# Side-chain chemistry at the interface between a minibinder and a PadR-family regulator

A surface that mixes exposed tyrosines with charged side chains poses a double problem: a binder must cover the aromatic rings while leaving the neighbouring charges either paired or solvated. The target here, a transcription regulator PadR N-terminal domain-containing protein from Lachnospiraceae, presented such a surface, with a tyrosine-bearing helical face beside a basic loop and strand.

Target sequence: MKKAVIEMLILKLLSESDMYGYQITQEFKKRSNQQFTVLEGSMYPILYRLADMGCISFYEKKTGVRKTRVYYHIEKLGSERLEEMKEEFYHAVEVAGFLLESKEGECIGEPGAKLGGI

Starting minibinder, 91 residues: PDLDDLDDAVLERAKKIAYPTVTKDNFGDPNATLSFDTTVTDANGRVFTFRIIIIRDGDIIVIMIFAIDEDGNPIQVYFDKFPWSEDNDHQ

The predicted pose of the binder on its target:
């Protein structure tokens, strides 16, 4: 799965609640019925890029004796970016779906055109 | 093992494995990531497994160290963030 889609999905999960990194990986597995996994080595670079952009922040929280977790929190800019990314994604799916099923001479949005396979 | 038994000496050994990997060969790319597991044995013979994840994000290095608990879950036990330097500059 492309990094941009993973970035959008991370923002989606964080829009629901603050999460620590391992929790994010478990949510991807759980909600996809084990069909989607994100390796930690792929996820953390995306998290820190989002933080550098101001889309998320992170903080430490003690979770036991000598144990600390880093939680990630979506900021207002991150919520705005998430909505933009969702709109871009669904539009891309609509256009791609049309193009995959279209025939020569068909144009999206014209009479007789159909939304491909969605 | 039970991570409540993880002491500072064991964690310091894991850190001494992590920091030397921050080299030009490994992190010359401003988007480089390094991830590996290692083990440390404490004075009582207990073996702790650590997952070390190091990221370069532009001019910043992030080091994360996770201890693997008895159920196989990675529990974060260390975090550090500092500027990248090709000349091995101090933090």
């Amino acid at each position: 799965m492309k990094k941009a889609v993973i970035e959008m999905l991370i923002l989606k999960l964080l829009s629901e609640s603050d999460m620590y990194g391992y929790q994010i990986t478990q949510e991807f597995k759980k909600r996809s019925n084990q069909q989607f996994t994100v390796l930690e080595g792929s996820m953390y670079p995306i998290l820190y890029r989002l933080a550098d952009m101001g889309c998320i922040s992170f903080y430490e929280k003690k979770t036991g004796v000598r144990k600390t977790r880093v939680y990630y929190h979506i900021e207002k800019l991150g919520s705005e970016r998430l909505e933009e990314m969702k709109e871009e994604f669904y539009h891309a799916v609509e256009v791609a779906g049309f193009l995959l099923e279209s025939k020569e001479g068909e144009c999206i949005g014209e009479p007789g055109a159909k939304l491909g396979g969605i | 093992p039970d991570l409540d038994d993880l002491d500072d000496a064991v964690l310091e050994r894991a850190k001494k494995i992590a920091y030397p990997t921050v080299t030009k060969d490994n992190f010359g790319d401003p988007n480089a990531t390094l991830s590996f597991d290692t083990t440390v044995t404490d004075a009582n013979g207990r073996v702790f497994t650590f997952r070390i994840i190091i990221i370069r994000d532009g001019d910043i290095i992030v080091i994360m160290i996770f201890a693997i608990d008895e159920d196989g879950n990675p529990i974060q036990v260390y975090f550090d963030k500092f500027p990248w330097s090709e000349d091995n500059d101090h933090q």

All structures and outcomes described here were computed, and no measurement of affinity supports these predictions.

In the starting model, the binder laid a β-sheet against the target helix carrying Glu40, Gly41, Tyr44, Pro45, Tyr48 and Arg49. Its second and third strands faced this helix, while its fourth also reached target Tyr22 and the target strand running from Lys67 to Val70. The designs below form a ranked series. Each carried a single substitution in the template, meaning the best design up to that point, and was compared with it.

## The sheet and its target-facing side chains

The Ile55Phe substitution produced a large predicted gain in affinity. On the binder's second strand, isoleucine had rested against target Tyr44, Pro45 and Tyr48, and phenylalanine kept the same partners. Its broad ring probably filled the space between the tyrosines and proline more completely. Nearby, binder Asp57 gained contact with target Tyr48, while binder Thr33, Met64 and Phe79 lost theirs with target Pro45, Tyr48 and Phe58, respectively. This design became the template.

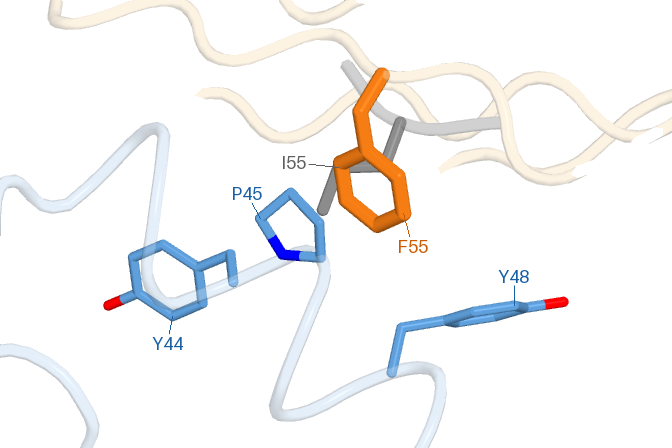
Binder Ile55Phe, with the old side chain in gray, the new one in orange, and target Tyr44, Pro45 and Tyr48 in blue. The close-ups each come from a single predicted structure, whose polar contacts are dashed; the text follows the consensus of the predictions, so the two can differ.

With Gln76Tyr, on the fourth strand, the modelled interaction became weaker. Glutamine had only grazed target Thr68 and Val70, whereas tyrosine lay against both and formed a main-chain hydrogen bond with the Thr68 backbone. These added contacts did not explain the loss. The template kept Gln76.

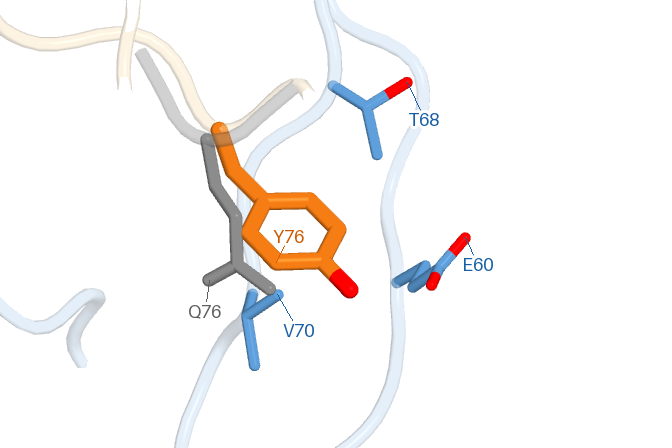
Binder Gln76Tyr beside target Glu60, Thr68 and Val70.

Lys81Met, further along the same strand, left predicted affinity essentially unchanged and was not retained. Both side chains leaned on target Tyr48, suggesting that the hydrocarbon portion of lysine already supplied what methionine could offer the ring.

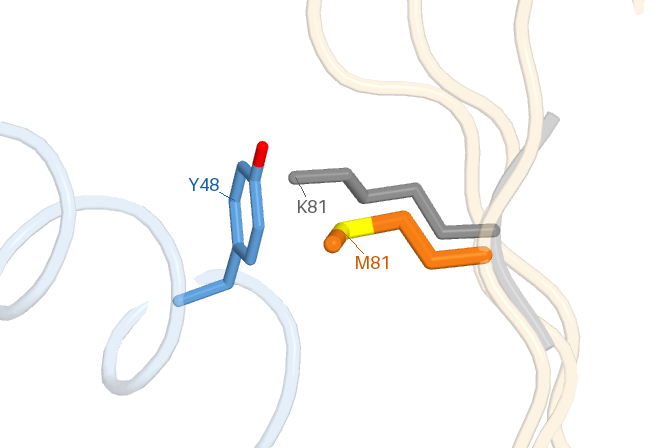
Binder Lys81Met with target Tyr48.

Ser35Gln, on the first strand, was expected to enhance affinity. Serine had scarcely reached target Gly41, but the longer glutamine formed a hydrogen bond to its backbone. Because glycine has no side chain, it leaves the main chain relatively accessible, and a polar group with enough reach could plausibly take advantage of that opening. Gln35 joined Phe55 in the template.

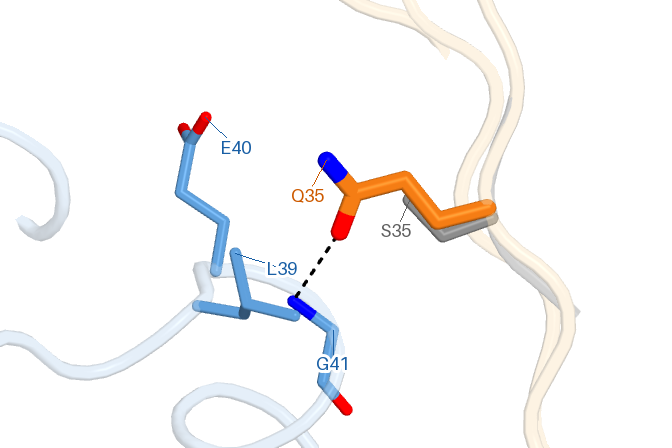
Binder Ser35Gln near target Leu39, Glu40 and Gly41.

## The flanks at target Arg66 and Tyr22

The predicted effect of Asp8Glu, in the binder's first helix, was neutral. Aspartate had formed a salt bridge with target Arg66, whereas glutamate found no lasting partner. Binder Leu6 and Ile75 also lost contact with target Arg66 and Lys67, respectively, but binder Asp4 settled against that arginine and binder Asp69 paired with that lysine. These exchanges may have cancelled out, and the template was unchanged.

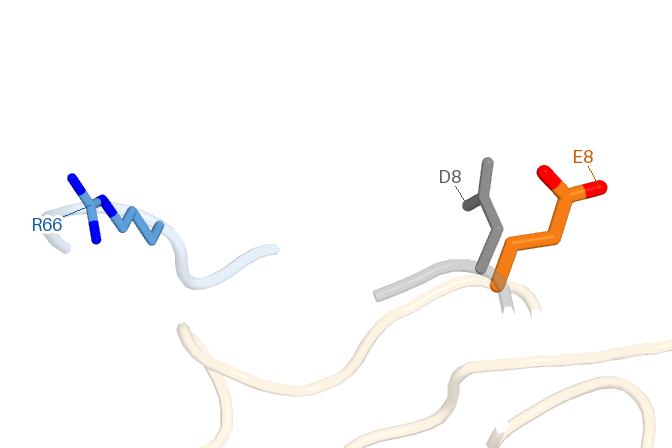
Binder Asp8Glu with target Arg66.

Asn73Ile made no appreciable difference to the modelled interaction and was set aside. Both residues at this fourth-strand position lay against target Tyr22, so a more hydrophobic neighbour appeared to offer that ring no advantage.

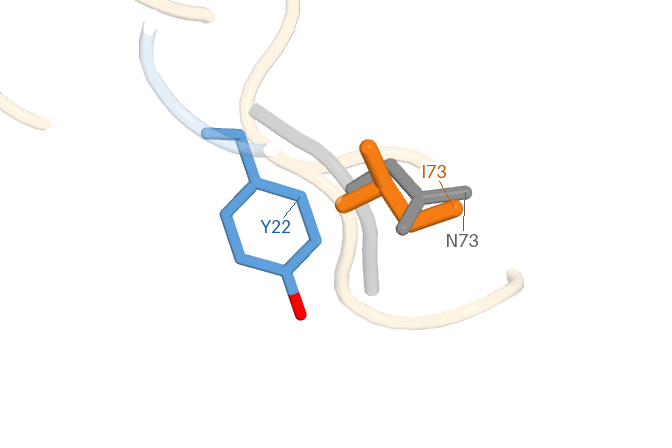
Binder Asn73Ile beside target Tyr22.

## The second strand over the target helix

Ile53Pro caused a large predicted loss. Isoleucine had covered target Glu40, Gly41 and Tyr44; proline made only glancing contact with the latter two, and binder Thr33 also parted from target Gly41. Proline lacks a backbone amide hydrogen and restricts the main chain, so it probably disturbed the strand as well as removing useful packing. Ile53 stayed in the template.

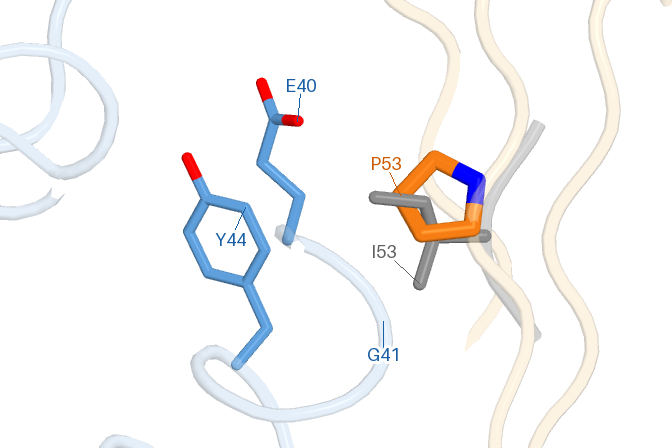
Binder Ile53Pro with target Glu40, Gly41 and Tyr44.

The Asp57Ile design was predicted to bind about as well as the template and was not adopted. Aspartate had touched target Tyr48 and formed a salt bridge with target Arg49. Isoleucine instead made nonpolar contact with both and with target Pro45, while binder Asn31 gained a hydrogen bond to the arginine and binder Leu6 lost contact with target Arg66. The new interactions may simply have repaid the cost of the missing ion pair.

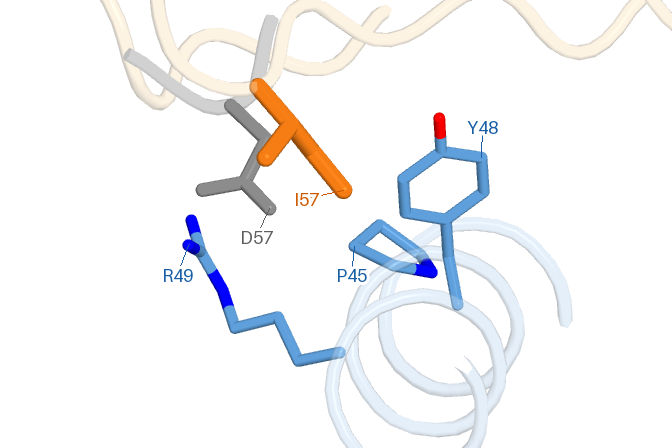
Binder Asp57Ile near target Pro45, Tyr48 and Arg49.

Phe55Val made the modelled interaction much weaker. Valine retained contact with target Pro45 but no longer reached target Tyr44 or Tyr48. Around the latter, binder Met64 and Phe79 replaced binder Asp57 and Lys81 as partners, evidently without making up the difference. The predicted order at position 55, phenylalanine above both isoleucine and valine, suggested a need for a large side chain spanning the tyrosines, and Phe55 was kept.

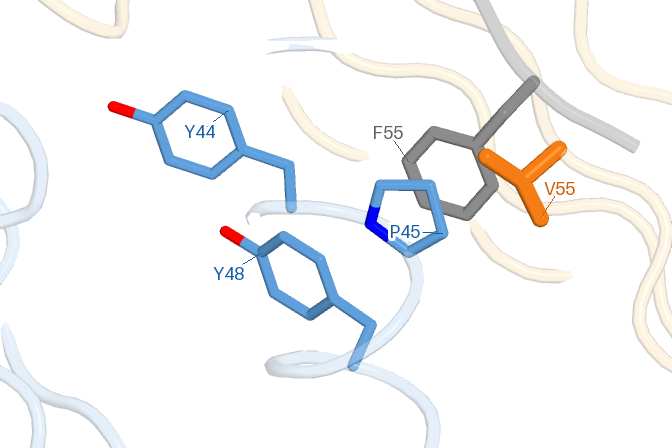
Binder Phe55Val with target Tyr44, Pro45 and Tyr48.

## The target's basic segment and the margins of its helix

Ile75Asp, on the fourth strand, brought neither a predicted gain nor a loss. Aspartate preserved the contact that isoleucine had made with target Lys67 and added a salt bridge to target Arg69. An ion pair has to compete with hydration of its charges, which may have left little net benefit here. The template retained Ile75.

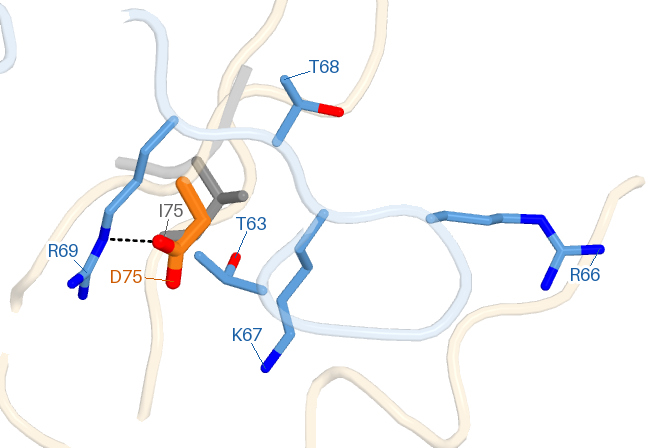
Binder Ile75Asp with target Thr63, Arg66, Lys67, Thr68 and Arg69.

Predicted affinity also held steady with Asp8Ile, which was not carried forward. The salt bridge to target Arg66 gave way to a faint contact, and binder Leu6 drew away from the same arginine. Together with Asp8Glu, this implied that the bridge from binder position 8 was dispensable.

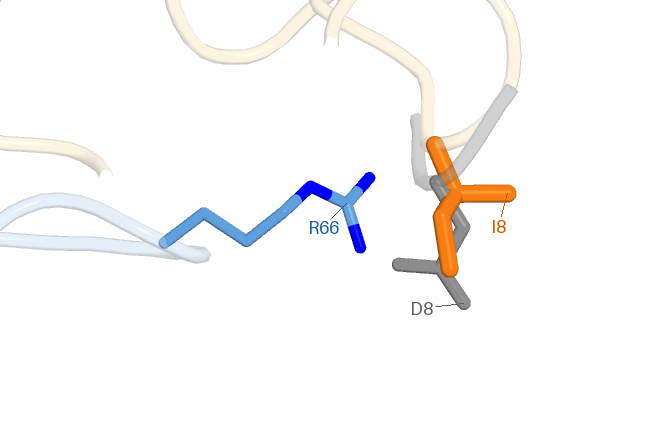
Binder Asp8Ile beside target Arg66.

Gln35His was expected to reduce affinity, so Gln35 remained. Like glutamine, histidine hydrogen-bonded to the backbone of target Gly41, and it also pressed against that residue; elsewhere, binder Leu6 lost contact with target Arg66. The contacts gave no clear reason for the decline, although a rigid ring may have fitted less comfortably than a flexible amide side chain.

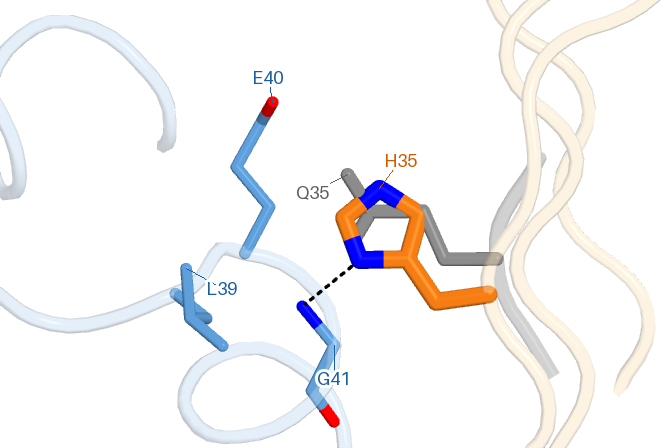
Binder Gln35His near target Leu39, Glu40 and Gly41.

Asp2Gly, in the binder's N-terminal loop, had a negligible predicted effect and was not kept. Aspartate had only brushed target Lys67, and glycine made no persistent contact, so there was probably little to lose.

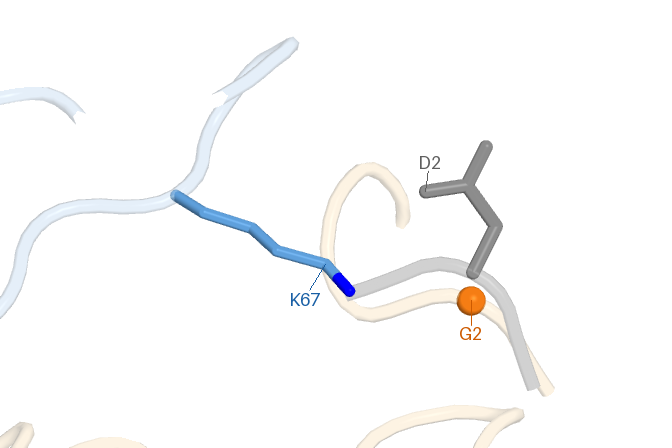
Binder Asp2Gly with target Lys67.

With Lys81Leu, the modelled interaction stayed about as strong as before, and the template stood. The branched leucine made less contact with target Tyr48 than lysine had, while binder Val62 and Leu6 separated from target Tyr48 and Arg66, respectively. Since methionine had also been tolerated, the exact packing at binder position 81 seemed to matter little.

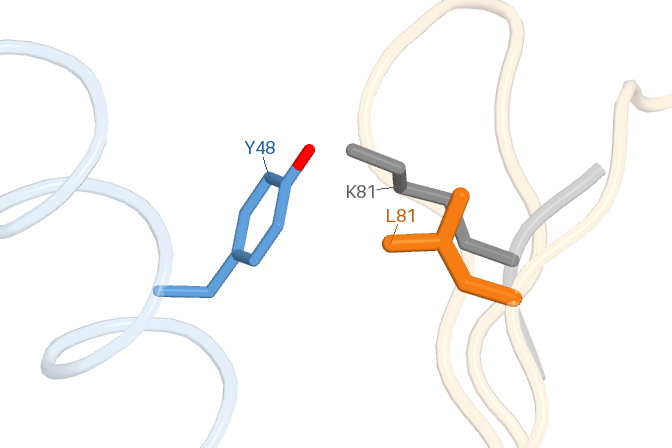
Binder Lys81Leu beside target Tyr48.

Asp7Glu left the prediction much the same and was likewise passed over. In the loop preceding the binder's first helix, aspartate had made marginal contact with target Arg66. Glutamate, despite its extra reach, held no stable contact and presumably remained solvated.

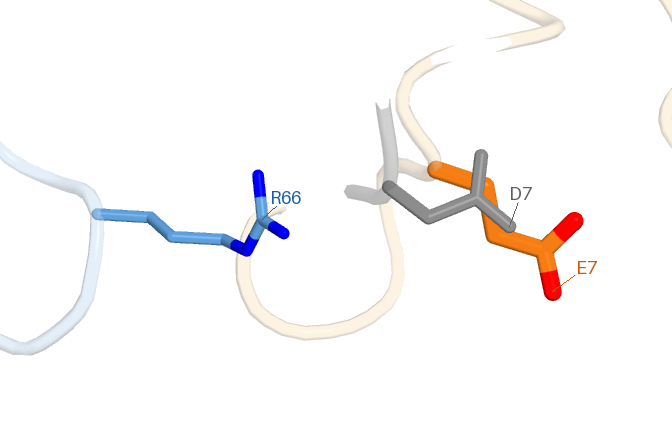
Binder Asp7Glu with target Arg66.

## The binder's fourth strand and first helix

The predicted effect of Gln76His was negative. Glutamine had skimmed target Arg66, Thr68 and Val70, whereas histidine settled on Val70 alone. Binder Leu6 again lost contact with target Arg66, but that had also occurred in neutral designs and was an unlikely cause. Both rings tried at position 76 had now fared worse despite closer packing, perhaps because this site accommodated a flexible side chain more easily. Gln76 was retained.

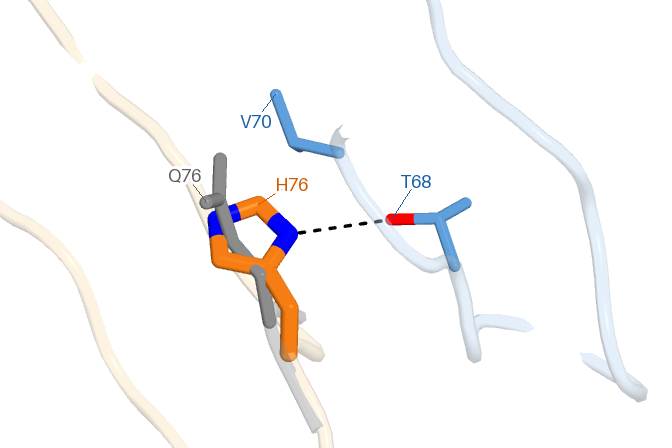
Binder Gln76His near target Thr68 and Val70.

Leu11Gln, in the first helix, was not expected to alter affinity and did not enter the template. Leucine's slight contact with target Arg66 disappeared, and glutamine established no other, consistent with a peripheral role for this helix.

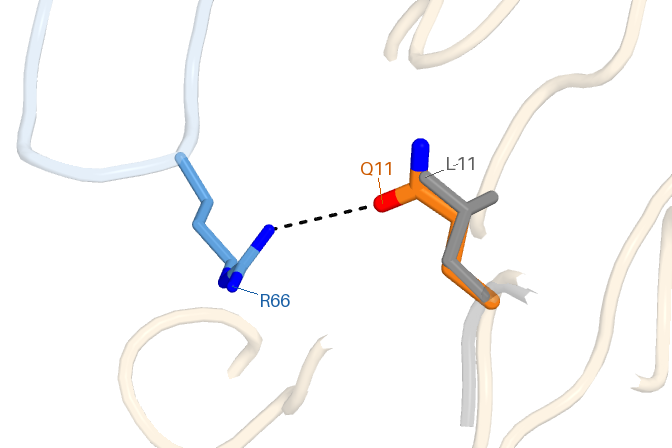
Binder Leu11Gln with target Arg66.

Pro74Met resulted in a predicted loss. Methionine maintained proline's contact with target Tyr22 and extended to target Glu40, while binder Leu6 once more left target Arg66. The contacts alone did not account for the outcome. One possibility was that proline held this part of the fourth strand in a favourable shape, which flexible methionine could not do. The template kept Pro74.

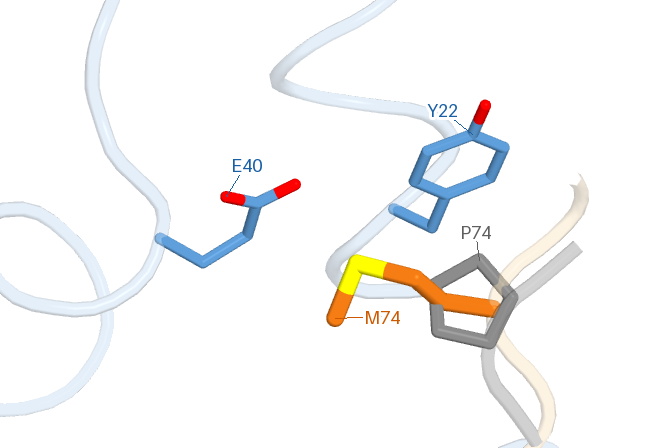
Binder Pro74Met beside target Tyr22 and Glu40.

Asn73Glu strengthened the modelled interaction. Glutamate still lay against target Tyr22, as asparagine had, and added a salt bridge with target Arg69; binder Asp69 also paired with target Lys67. Because isoleucine at position 73 had been neutral, the gain probably came from placing a negative charge by the basic strand without giving up the tyrosine. The Asp69 bridge had appeared without benefit in the Asp8Glu design, making glutamate's own bridge the likelier contributor. This design became the template.

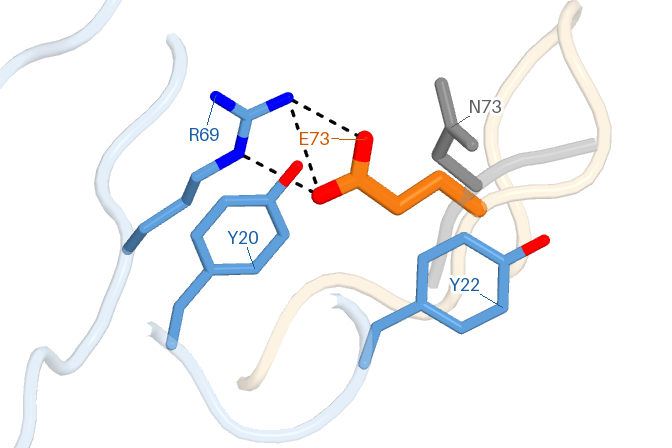
Binder Asn73Glu with target Tyr20, Tyr22 and Arg69.

## The interface as a whole

The best design of the series combined Ser35Gln, Ile55Phe and Asn73Glu. It showed a large predicted gain over the starting minibinder, and its interface was modelled with confidence.

Final sequence: PDLDDLDDAVLERAKKIAYPTVTKDNFGDPNATLQFDTTVTDANGRVFTFRIIIFRDGDIIVIMIFAIDEDGEPIQVYFDKFPWSEDNDHQ

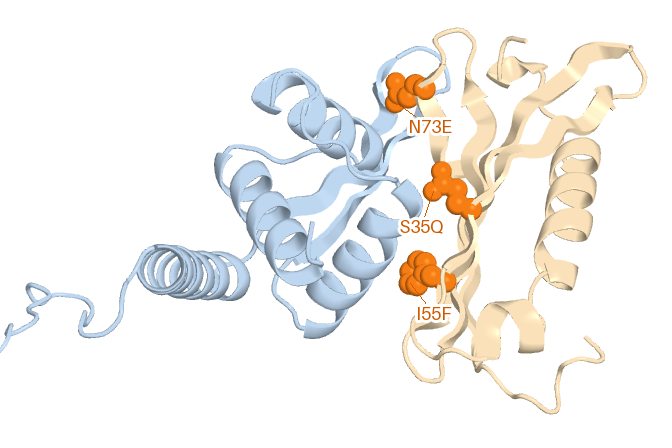
The final complex, with the target in pale blue, the binder in pale orange, and the side chains that differ from the start as orange spheres.

The predictions favoured a hydrophobic sheet surface over the target helix. At its centre were a large aromatic residue at binder position 55, spanning target Tyr44, Pro45 and Tyr48, and a strand-compatible aliphatic residue, isoleucine, at position 53. Binder Val62, Met64 and Phe66 completed this patch, and binder Arg51 paired with target Glu40, although none of these was varied. Around the centre, the preferred binder residues were glutamine at 35, reaching the backbone of target Gly41; glutamate at 73, engaging target Tyr22 and Arg69; proline at 74; and glutamine at 76.

The substitutions tried at binder positions 2, 7, 8, 11, 57, 75 and 81 were tolerated without predicted benefit, even where they added packing or a salt bridge. The predictions argued most strongly against a small side chain at 55 and proline at 53, and also against histidine at 35, methionine at 74 and aromatic rings at 76. What they favoured for this target was full coverage of its helical tyrosines, bordered by flexible polar side chains long enough to reach specific partners.